Researcher: The target is a DUF551 domain-containing protein from Lachnospiraceae, with this sequence: MNVLEKILEEMLNYERVVKTDEDLEWNRAMYRCSEIIRSHMVEKEKVSSAEIISRNIDGKPYYEIKYKKVGEDYYTVGYSSYTLDYVVNWLNECFEFCGEAKVSIGYGKDTNVPSNEGWISVEERLPEDERMVLVTCQTKKGIRSTNRAYYDGAFWHGSGSMSSVTAWQPLPDPYKPK

The starting design is a 68-residue minibinder: MSEEEKEKESEIEKKLEEFFKKYFGKPNDRLIELFLEAFRENGYETAKEILEAFEEVFEEFKKEMKEK

Predicted complex (target, then binder):
Amino acid sequence: MNVLEKILEEMLNYERVVKTDEDLEWNRAMYRCSEIIRSHMVEKEKVSSAEIISRNIDGKPYYEIKYKKVGEDYYTVGYSSYTLDYVVNWLNECFEFCGEAKVSIGYGKDTNVPSNEGWISVEERLPEDERMVLVTCQTKKGIRSTNRAYYDGAFWHGSGSMSSVTAWQPLPDPYKPK
Amino acid sequence: MSEEEKEKESEIEKKLEEFFKKYFGKPNDRLIELFLEAFRENGYETAKEILEAFEEVFEEFKKEMKEK
Repeated sequence: MNVLEKILEEMLNYERVVKTDEDLEWNRAMYRCSEIIRSHMVEKEKVSSAEIISRNIDGKPYYEIKYKKVGEDYYTVGYSSYTLDYVVNWLNECFEFCGEAKVSIGYGKDTNVPSNEGWISVEERLPEDERMVLVTCQTKKGIRSTNRAYYDGAFWHGSGSMSSVTAWQPLPDPYKPK
Repeated sequence: MSEEEKEKESEIEKKLEEFFKKYFGKPNDRLIELFLEAFRENGYETAKEILEAFEEVFEEFKKEMKEK
């Protein structure tokens, strides 16, 4: 871990639990200082897509990033926090958005259940038909991504060379233009 | 390390000590050591730029707190 990364890690010890407006402004000041440090690091990662997912954990919103780097066909889990500003700041400071990239904030269901809401493990059950579904794939190195595929009763069929399918869920409805 | 470079490093160290006392309320030897190591790697001008930017951030913080 280089020296700038060590500085960023040590600065996390100065984040405050927000109880007052001063605590919020202190954390914003700390965030801006972290941005300055990151601007002196060699190069930001380039991303084509990112999504912030909010879910309720023990009555508090918890925020998590999924992102896709330019040239990759899978999502990677990024930073998470109970403080939305920290997640947004991490995303903006660590990544450069290219071209037609989008960033969205999605809201998960309000549950006390961990982050896999909506996913069905292939160890739990498999699709009963050959309809196209959203899948999670995982490489031998543990890199997780999403893709689309169908299960024919014996094999998963998807685009190109696809890593092992670990979970699935129905595809979302198509966007409806206004 | 030249005598001039040692003098510049000592100046930066004093500025770091003053910065942490002023805005964080106490010196932070670990952060100061890390900053000094980073500044040796990136040079004096980069160190000065970072410190000036940090000072601007915390002066703005103090201004916001006075106005509330």

Where does it sit?

Modeller: On a helical face of the target. Binder helix 2 lies along target Val3, Lys6, Ile7, Glu10 and Tyr14, while helix 3 runs from target His40 past Ile36, Cys33 and Trp26 to Glu22 and Glu25. All structures and binding outcomes here are computer predictions, not measurements.

Researcher: How would you characterise binding after Ala53Gln/Glu64Lys?

Modeller: It is predicted to improve. Both positions are on binder helix 3. Gln53 keeps alanine's contact with target Ile36 and reaches far enough to hydrogen-bond to His40. Glu64 has no steady partner, whereas Lys64 forms a salt bridge with target Glu25. Either could help, and this variant becomes the parent sequence.

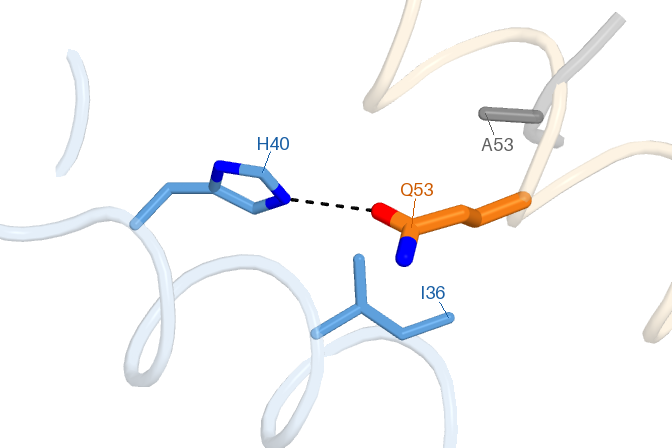
Ala53Gln beside target Ile36 and His40, with the old side chain gray, the new one orange and target residues blue. Only one of the repeated predictions is pictured each time, with dashes for its possible hydrogen bonds; a bond that most other predictions lack is treated as absent in the text.

Researcher: True or false: Phe54Met/Lys68Tyr changes binding very little.

Modeller: True, as modelled, so the parent sequence stays. Phe54 on helix 3 covers target Met11, Cys33, Ile36 and Ile37. Methionine keeps only Cys33 and Ile37, but binder Leu31 picks up Ile7 and Met11, which may compensate. At the binder's tip, Lys68 only grazes the target, while tyrosine rests against its Asp21.

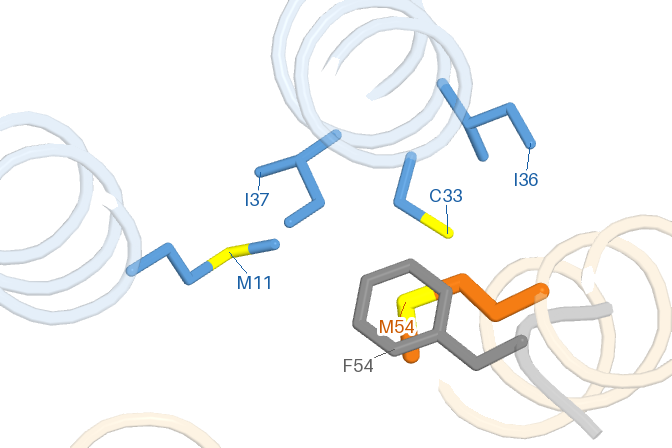
Phe54Met with target Met11, Cys33, Ile36 and Ile37.

Researcher: Is Asn42Arg/Lys64Glu an upgrade over the parent sequence?

Modeller: No, it is a predicted sideways move and is not kept. Asn42 on helix 2 just brushes target Val3 and Leu4; arginine lies against Leu4 and hydrogen-bonds to the backbone of His40. Meanwhile, Glu64 replaces the salt bridge to target Glu25 with a nearby like charge. A gain and a loss may cancel, or both may be small.

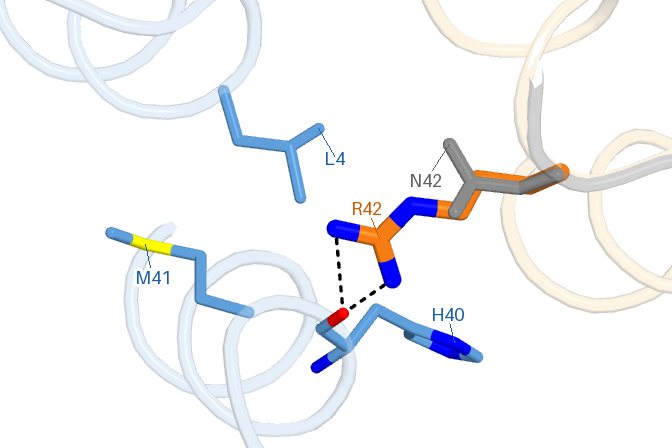
Asn42Arg near target Leu4, His40 and Met41, with the old binder laid onto the new pose.

Researcher: Would Phe61Ala/Lys64His leave binding unaffected?

Modeller: Yes, essentially, in the prediction, and the parent sequence stands. Phe61 on helix 3 spans target Glu22, Glu25 and Trp26, while alanine touches only Glu25. His64 gives up the salt bridge but nestles against target Glu25, Ile57, Asp58 and Tyr82, hydrogen-bonding to the last two. Those contacts may offset the missing ring, so Phe61 is not necessarily dispensable.

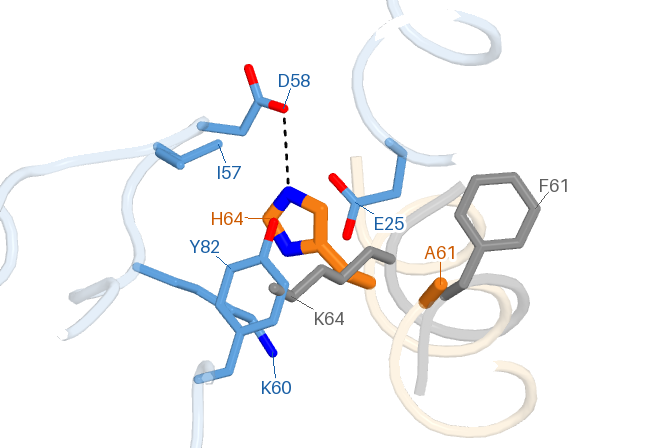
Lys64His and Phe61Ala with target Glu25, Ile57, Asp58 and Tyr82, the old binder laid onto the new pose.

Researcher: Does Leu34Gln/Glu37Gln retain, exceed or fall short of the parent sequence's binding?

Modeller: It is predicted to fall short, so it is dropped. On helix 2, Leu34 lies against target Lys6, Ile7 and Glu10, and glutamine loses Glu10 while putting a polar amide beside the hydrophobic Ile7. Gln37 still touches target Val3 but lacks glutamate's salt bridge to Lys6. Poorer hydrophobic packing and the lost charge pair are both plausible causes.

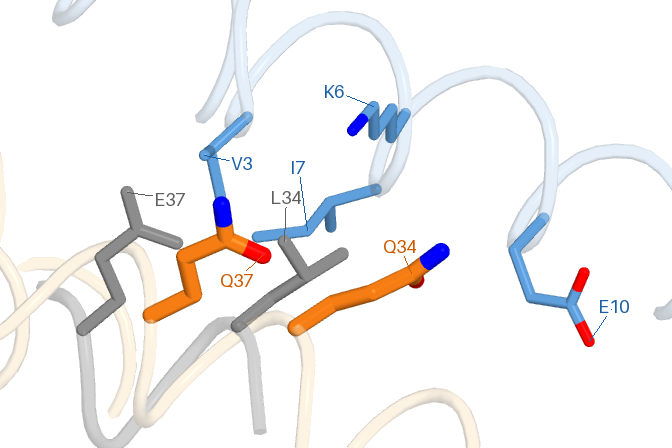
Leu34Gln and Glu37Gln with target Val3, Lys6, Ile7 and Glu10.

Researcher: What is the binding outcome of Glu60Trp/Phe61Asp?

Modeller: Predicted binding is severely impaired, and neither substitution is kept. Glu60 on helix 3 pairs with target Arg32, while tryptophan finds no steady partner. Asp61 loses the ring's packing on target Glu22, Glu25 and Trp26, barely reaching Glu25 and Ala29. Binder Lys64 loses its salt bridge too. Since alanine at 61 is tolerated alongside His64, I suspect the added negative charge near an acidic patch, the lost salt bridges, or both.

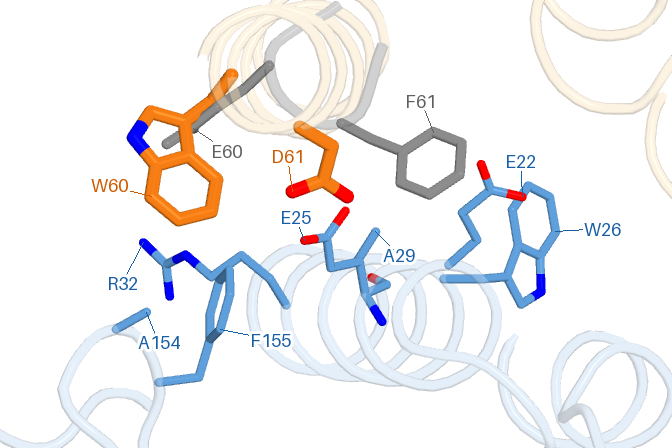
Phe61Asp and Glu60Trp with target Glu22, Glu25, Trp26, Ala29 and Arg32.

Researcher: True or false: Phe35Ile/Phe58Val makes little difference to binding.

Modeller: False; computed binding deteriorates, and the parent sequence remains. Phe35 on helix 2 leans on target Ile7, which isoleucine scarcely reaches. Phe58 on helix 3 meets target Trp26, Ala29 and Cys33, whereas valine holds no steady contact. Both replacements are hydrophobic, but these shorter, branched side chains probably lack the reach to fill the interface.

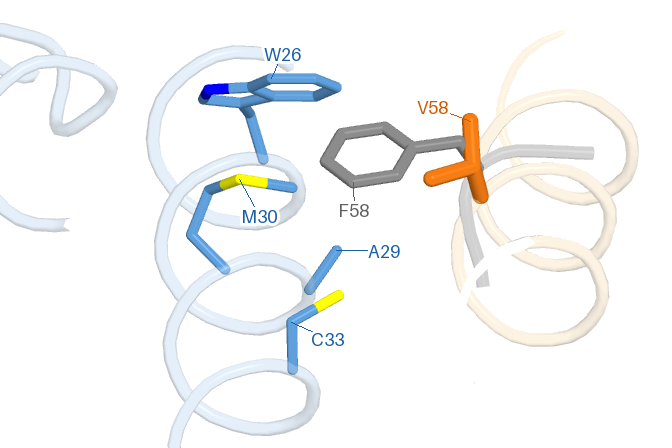
Phe58Val with target Trp26, Ala29, Met30 and Cys33.

Researcher: Would Leu34Ile/Phe54Asn be an upgrade?

Modeller: No, it is a large predicted downgrade and is discarded. Ile34 keeps target Lys6 and Ile7 but loses Glu10. Asn54 retains only Cys33 of phenylalanine's partners, giving up target Met11, Ile36 and Ile37. A small polar amide suits that hydrophobic patch poorly and is the likelier cause, though the pair does not isolate it.

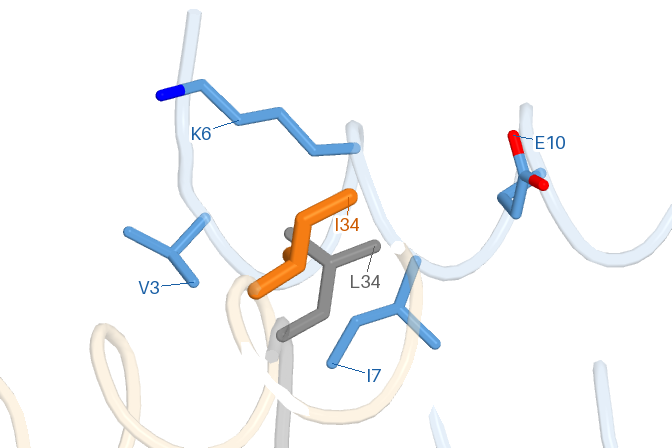
Leu34Ile with target Val3, Lys6, Ile7 and Glu10.

Researcher: Is it true that Ala38Lys/Gln53Arg/Phe54Met leaves binding unaffected?

Modeller: Yes, the prediction hardly moves, and nothing is carried forward. Ala38 on helix 2 touches only target Val3; lysine adds Ile7, Met41 and a salt bridge to Glu43. Arg53 lies against target Ile36 and His40 without glutamine's hydrogen bond, and Met54 again gives up Met11 and Ile36. The gains and losses may balance.

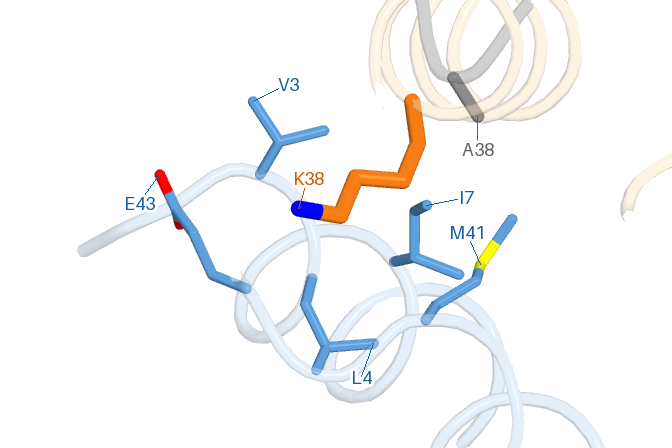
Ala38Lys with target Val3, Ile7, Met41 and Glu43.

Researcher: Does Phe58Lys/Met65Phe match, beat or trail the parent sequence?

Modeller: It trails far behind in predicted binding and is set aside. Lys58 keeps none of phenylalanine's contacts with target Trp26, Ala29 and Cys33. Near the end of helix 3, Phe65 preserves methionine's contacts with target Glu22 and Glu25 and adds Asp21. Suspicion therefore falls on Lys58: it is long, but a charge is costly to bury against a nonpolar surface.

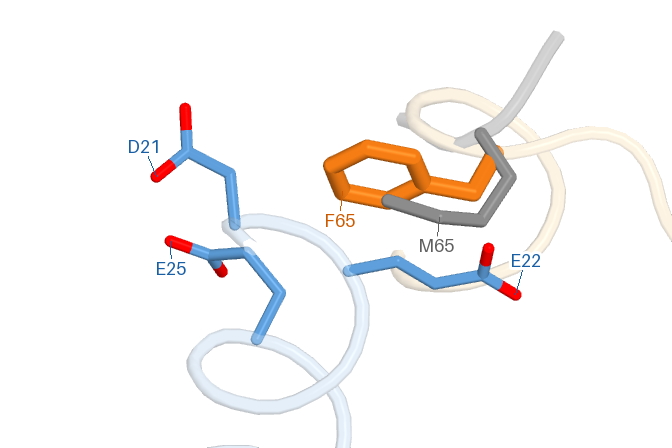
Met65Phe with target Asp21, Glu22 and Glu25, the old binder laid onto the new pose.

Researcher: How would you describe binding with Leu31Met/Glu49Ser?

Modeller: Improved, according to the prediction, making this the new parent sequence. Leu31 on helix 2 contacts target Glu10 and Tyr14, while methionine keeps Glu10 and trades Tyr14 for Met11. Its flexible, unbranched chain may fit there more comfortably. On helix 3, Ser49 only skims target His40, which glutamate lies against. That lost contact does not explain a gain, but neither substitution is seen alone.

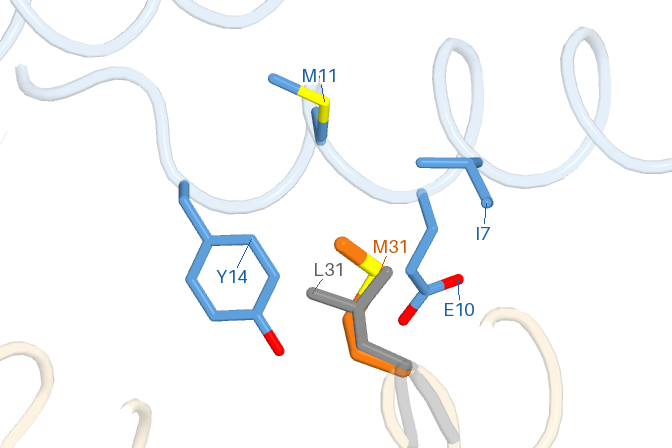
Leu31Met with target Ile7, Glu10, Met11 and Tyr14, the old binder laid onto the new pose.

Researcher: True or false: Ala38Leu/Glu56Pro barely changes binding.

Modeller: True in the model, so the parent sequence is unchanged. Leu38 extends alanine's contact with target Val3 to Leu4 and Ile7. Position 56 has no steady target contact with either residue, but proline tends to disrupt helices and here sits within helix 3. It could be masking a benefit from leucine, or the extra packing may count for little.

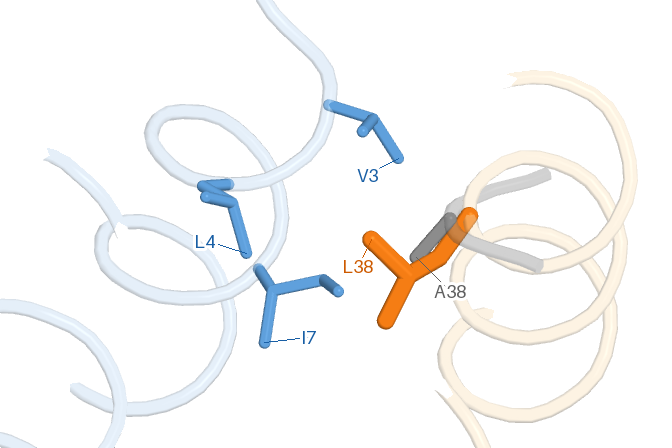
Ala38Leu with target Val3, Leu4 and Ile7.

Researcher: Is Glu37Gln/Phe54Leu a step up?

Modeller: No, it is a predicted step down and is not adopted. Gln37 again forfeits the salt bridge to target Lys6. Leu54 keeps target Cys33 and Ile36 but loses Met11 and Ile37, and binder Ile50 also slips off Ile37. Both variants containing Gln37 fare worse, yet each also changes a hydrophobic contact residue, so the charge's share is uncertain.

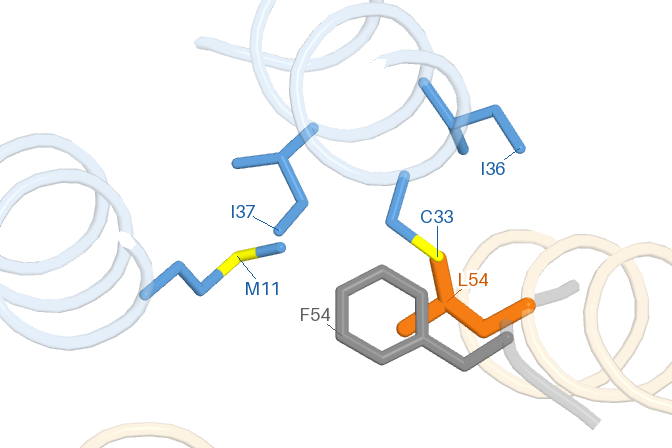
Phe54Leu with target Met11, Cys33, Ile36 and Ile37.

Researcher: Would binding be unaffected by Lys14Arg/Ala38Leu/Phe58Met?

Modeller: No, it is expected to rise, and all three enter the parent sequence. Binder position 14, on helix 1, has no steady target contact before or after. Leu38 again reaches target Val3, Leu4 and Ile7, now without the proline. Met58 keeps target Trp26 and exchanges Ala29 and Cys33 for Met30. Unlike valine or lysine, it is both long and nonpolar, which may be why it stays engaged. The credit cannot be divided within this round.

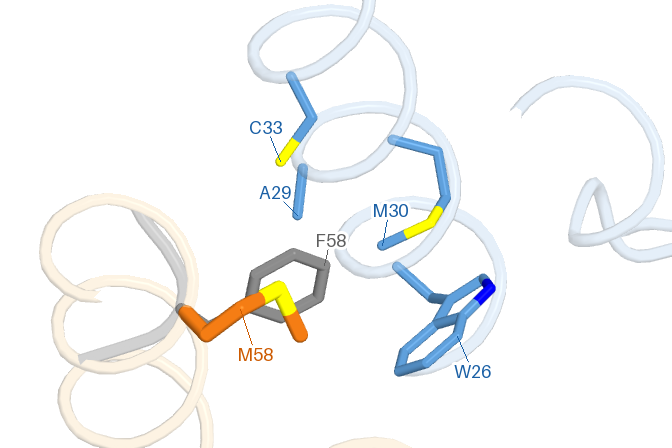
Phe58Met with target Trp26, Ala29, Met30 and Cys33.

Researcher: Does Leu34Tyr/Ile50Gln retain, exceed or fall short of that binding?

Modeller: It falls far short in the prediction and is rejected. In the parent sequence, Leu34 rests on target Lys6 and Ile7, and Ile50 on helix 3 covers target Ile36, Ile37 and His40. The variant has no reliable placement on the target, so its contacts cannot be read. Tyrosine may be too bulky, or glutamine too polar for the isoleucine patch.

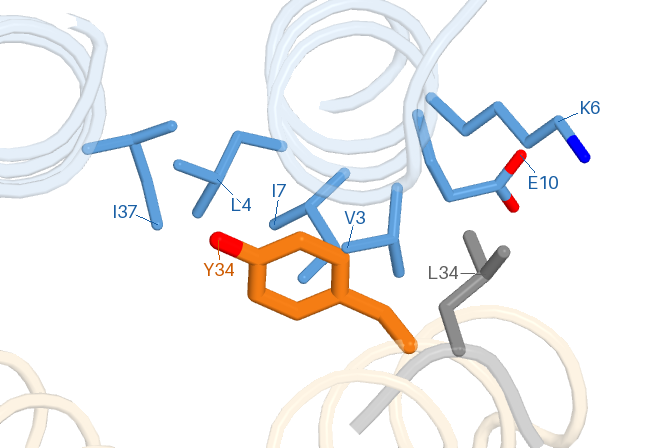
Leu34Tyr near target Lys6, Ile7 and Glu10, with the variant laid onto the earlier design's pose.

Researcher: What is the outcome for Phe39Ala/Thr46Glu?

Modeller: Predicted binding is about unchanged, so the parent sequence holds. Position 39 on helix 2 has no steady target contact with either side chain. On helix 3, Thr46 hardly meets target His40, while glutamate lies against it and forms a hydrogen bond. That bond may be too exposed to add much, or losing Phe39 may offset it within the binder's fold.

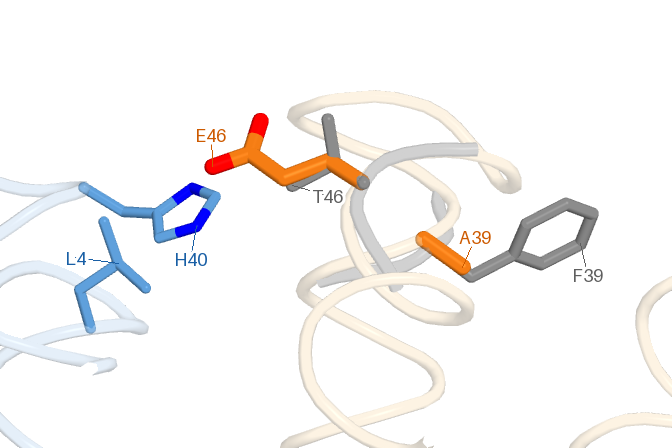
Thr46Glu and Phe39Ala with target Leu4 and His40.

Researcher: Which design comes out best overall?

Modeller: The one carrying Lys14Arg/Leu31Met/Ala38Leu/Glu49Ser/Ala53Gln/Phe58Met/Glu64Lys. It is predicted to bind far better than the start, with a confidently modelled interface, although Gln53 no longer shows its hydrogen bond to target His40.

Its sequence is: MSEEEKEKESEIERKLEEFFKKYFGKPNDRMIELFLELFRENGYETAKSILEQFEEVMEEFKKKMKEK

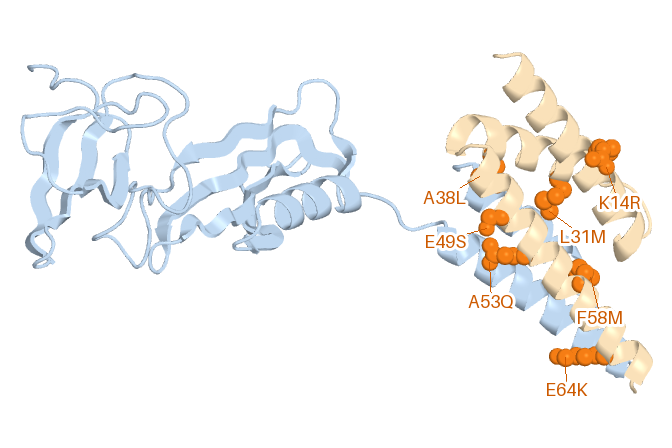
The whole final complex, with the target pale blue, the binder pale orange and side chains that differ from the start as orange spheres.

Researcher: So what does this target want from a binder?

Modeller: The predictions favor well-fitted hydrophobic side chains along two helices. On binder helix 2, that means Met31 at target Met11, Leu34 and Phe35 at Ile7, and Leu38 across Val3, Leu4 and Ile7. On helix 3, Ile50 and Phe54 cover the target's Ile36 and Ile37, with methionine tolerated at 54, while position 58 suits a long nonpolar residue reaching Trp26. Binder Phe24 and Phe61 also meet that tryptophan.

Around this core, the favored design places binder Glu37 near target Lys6, Glu60 at Arg32 and Lys64 at Glu25, though extra peripheral polar contacts often bring no net predicted gain. Because the substitutions come in groups, the cautions are inferences: avoid polar residues at binder positions 34, 50 and 54, reshaping Leu34, shortening Phe35, a short or charged residue at 58, and an acid at 61.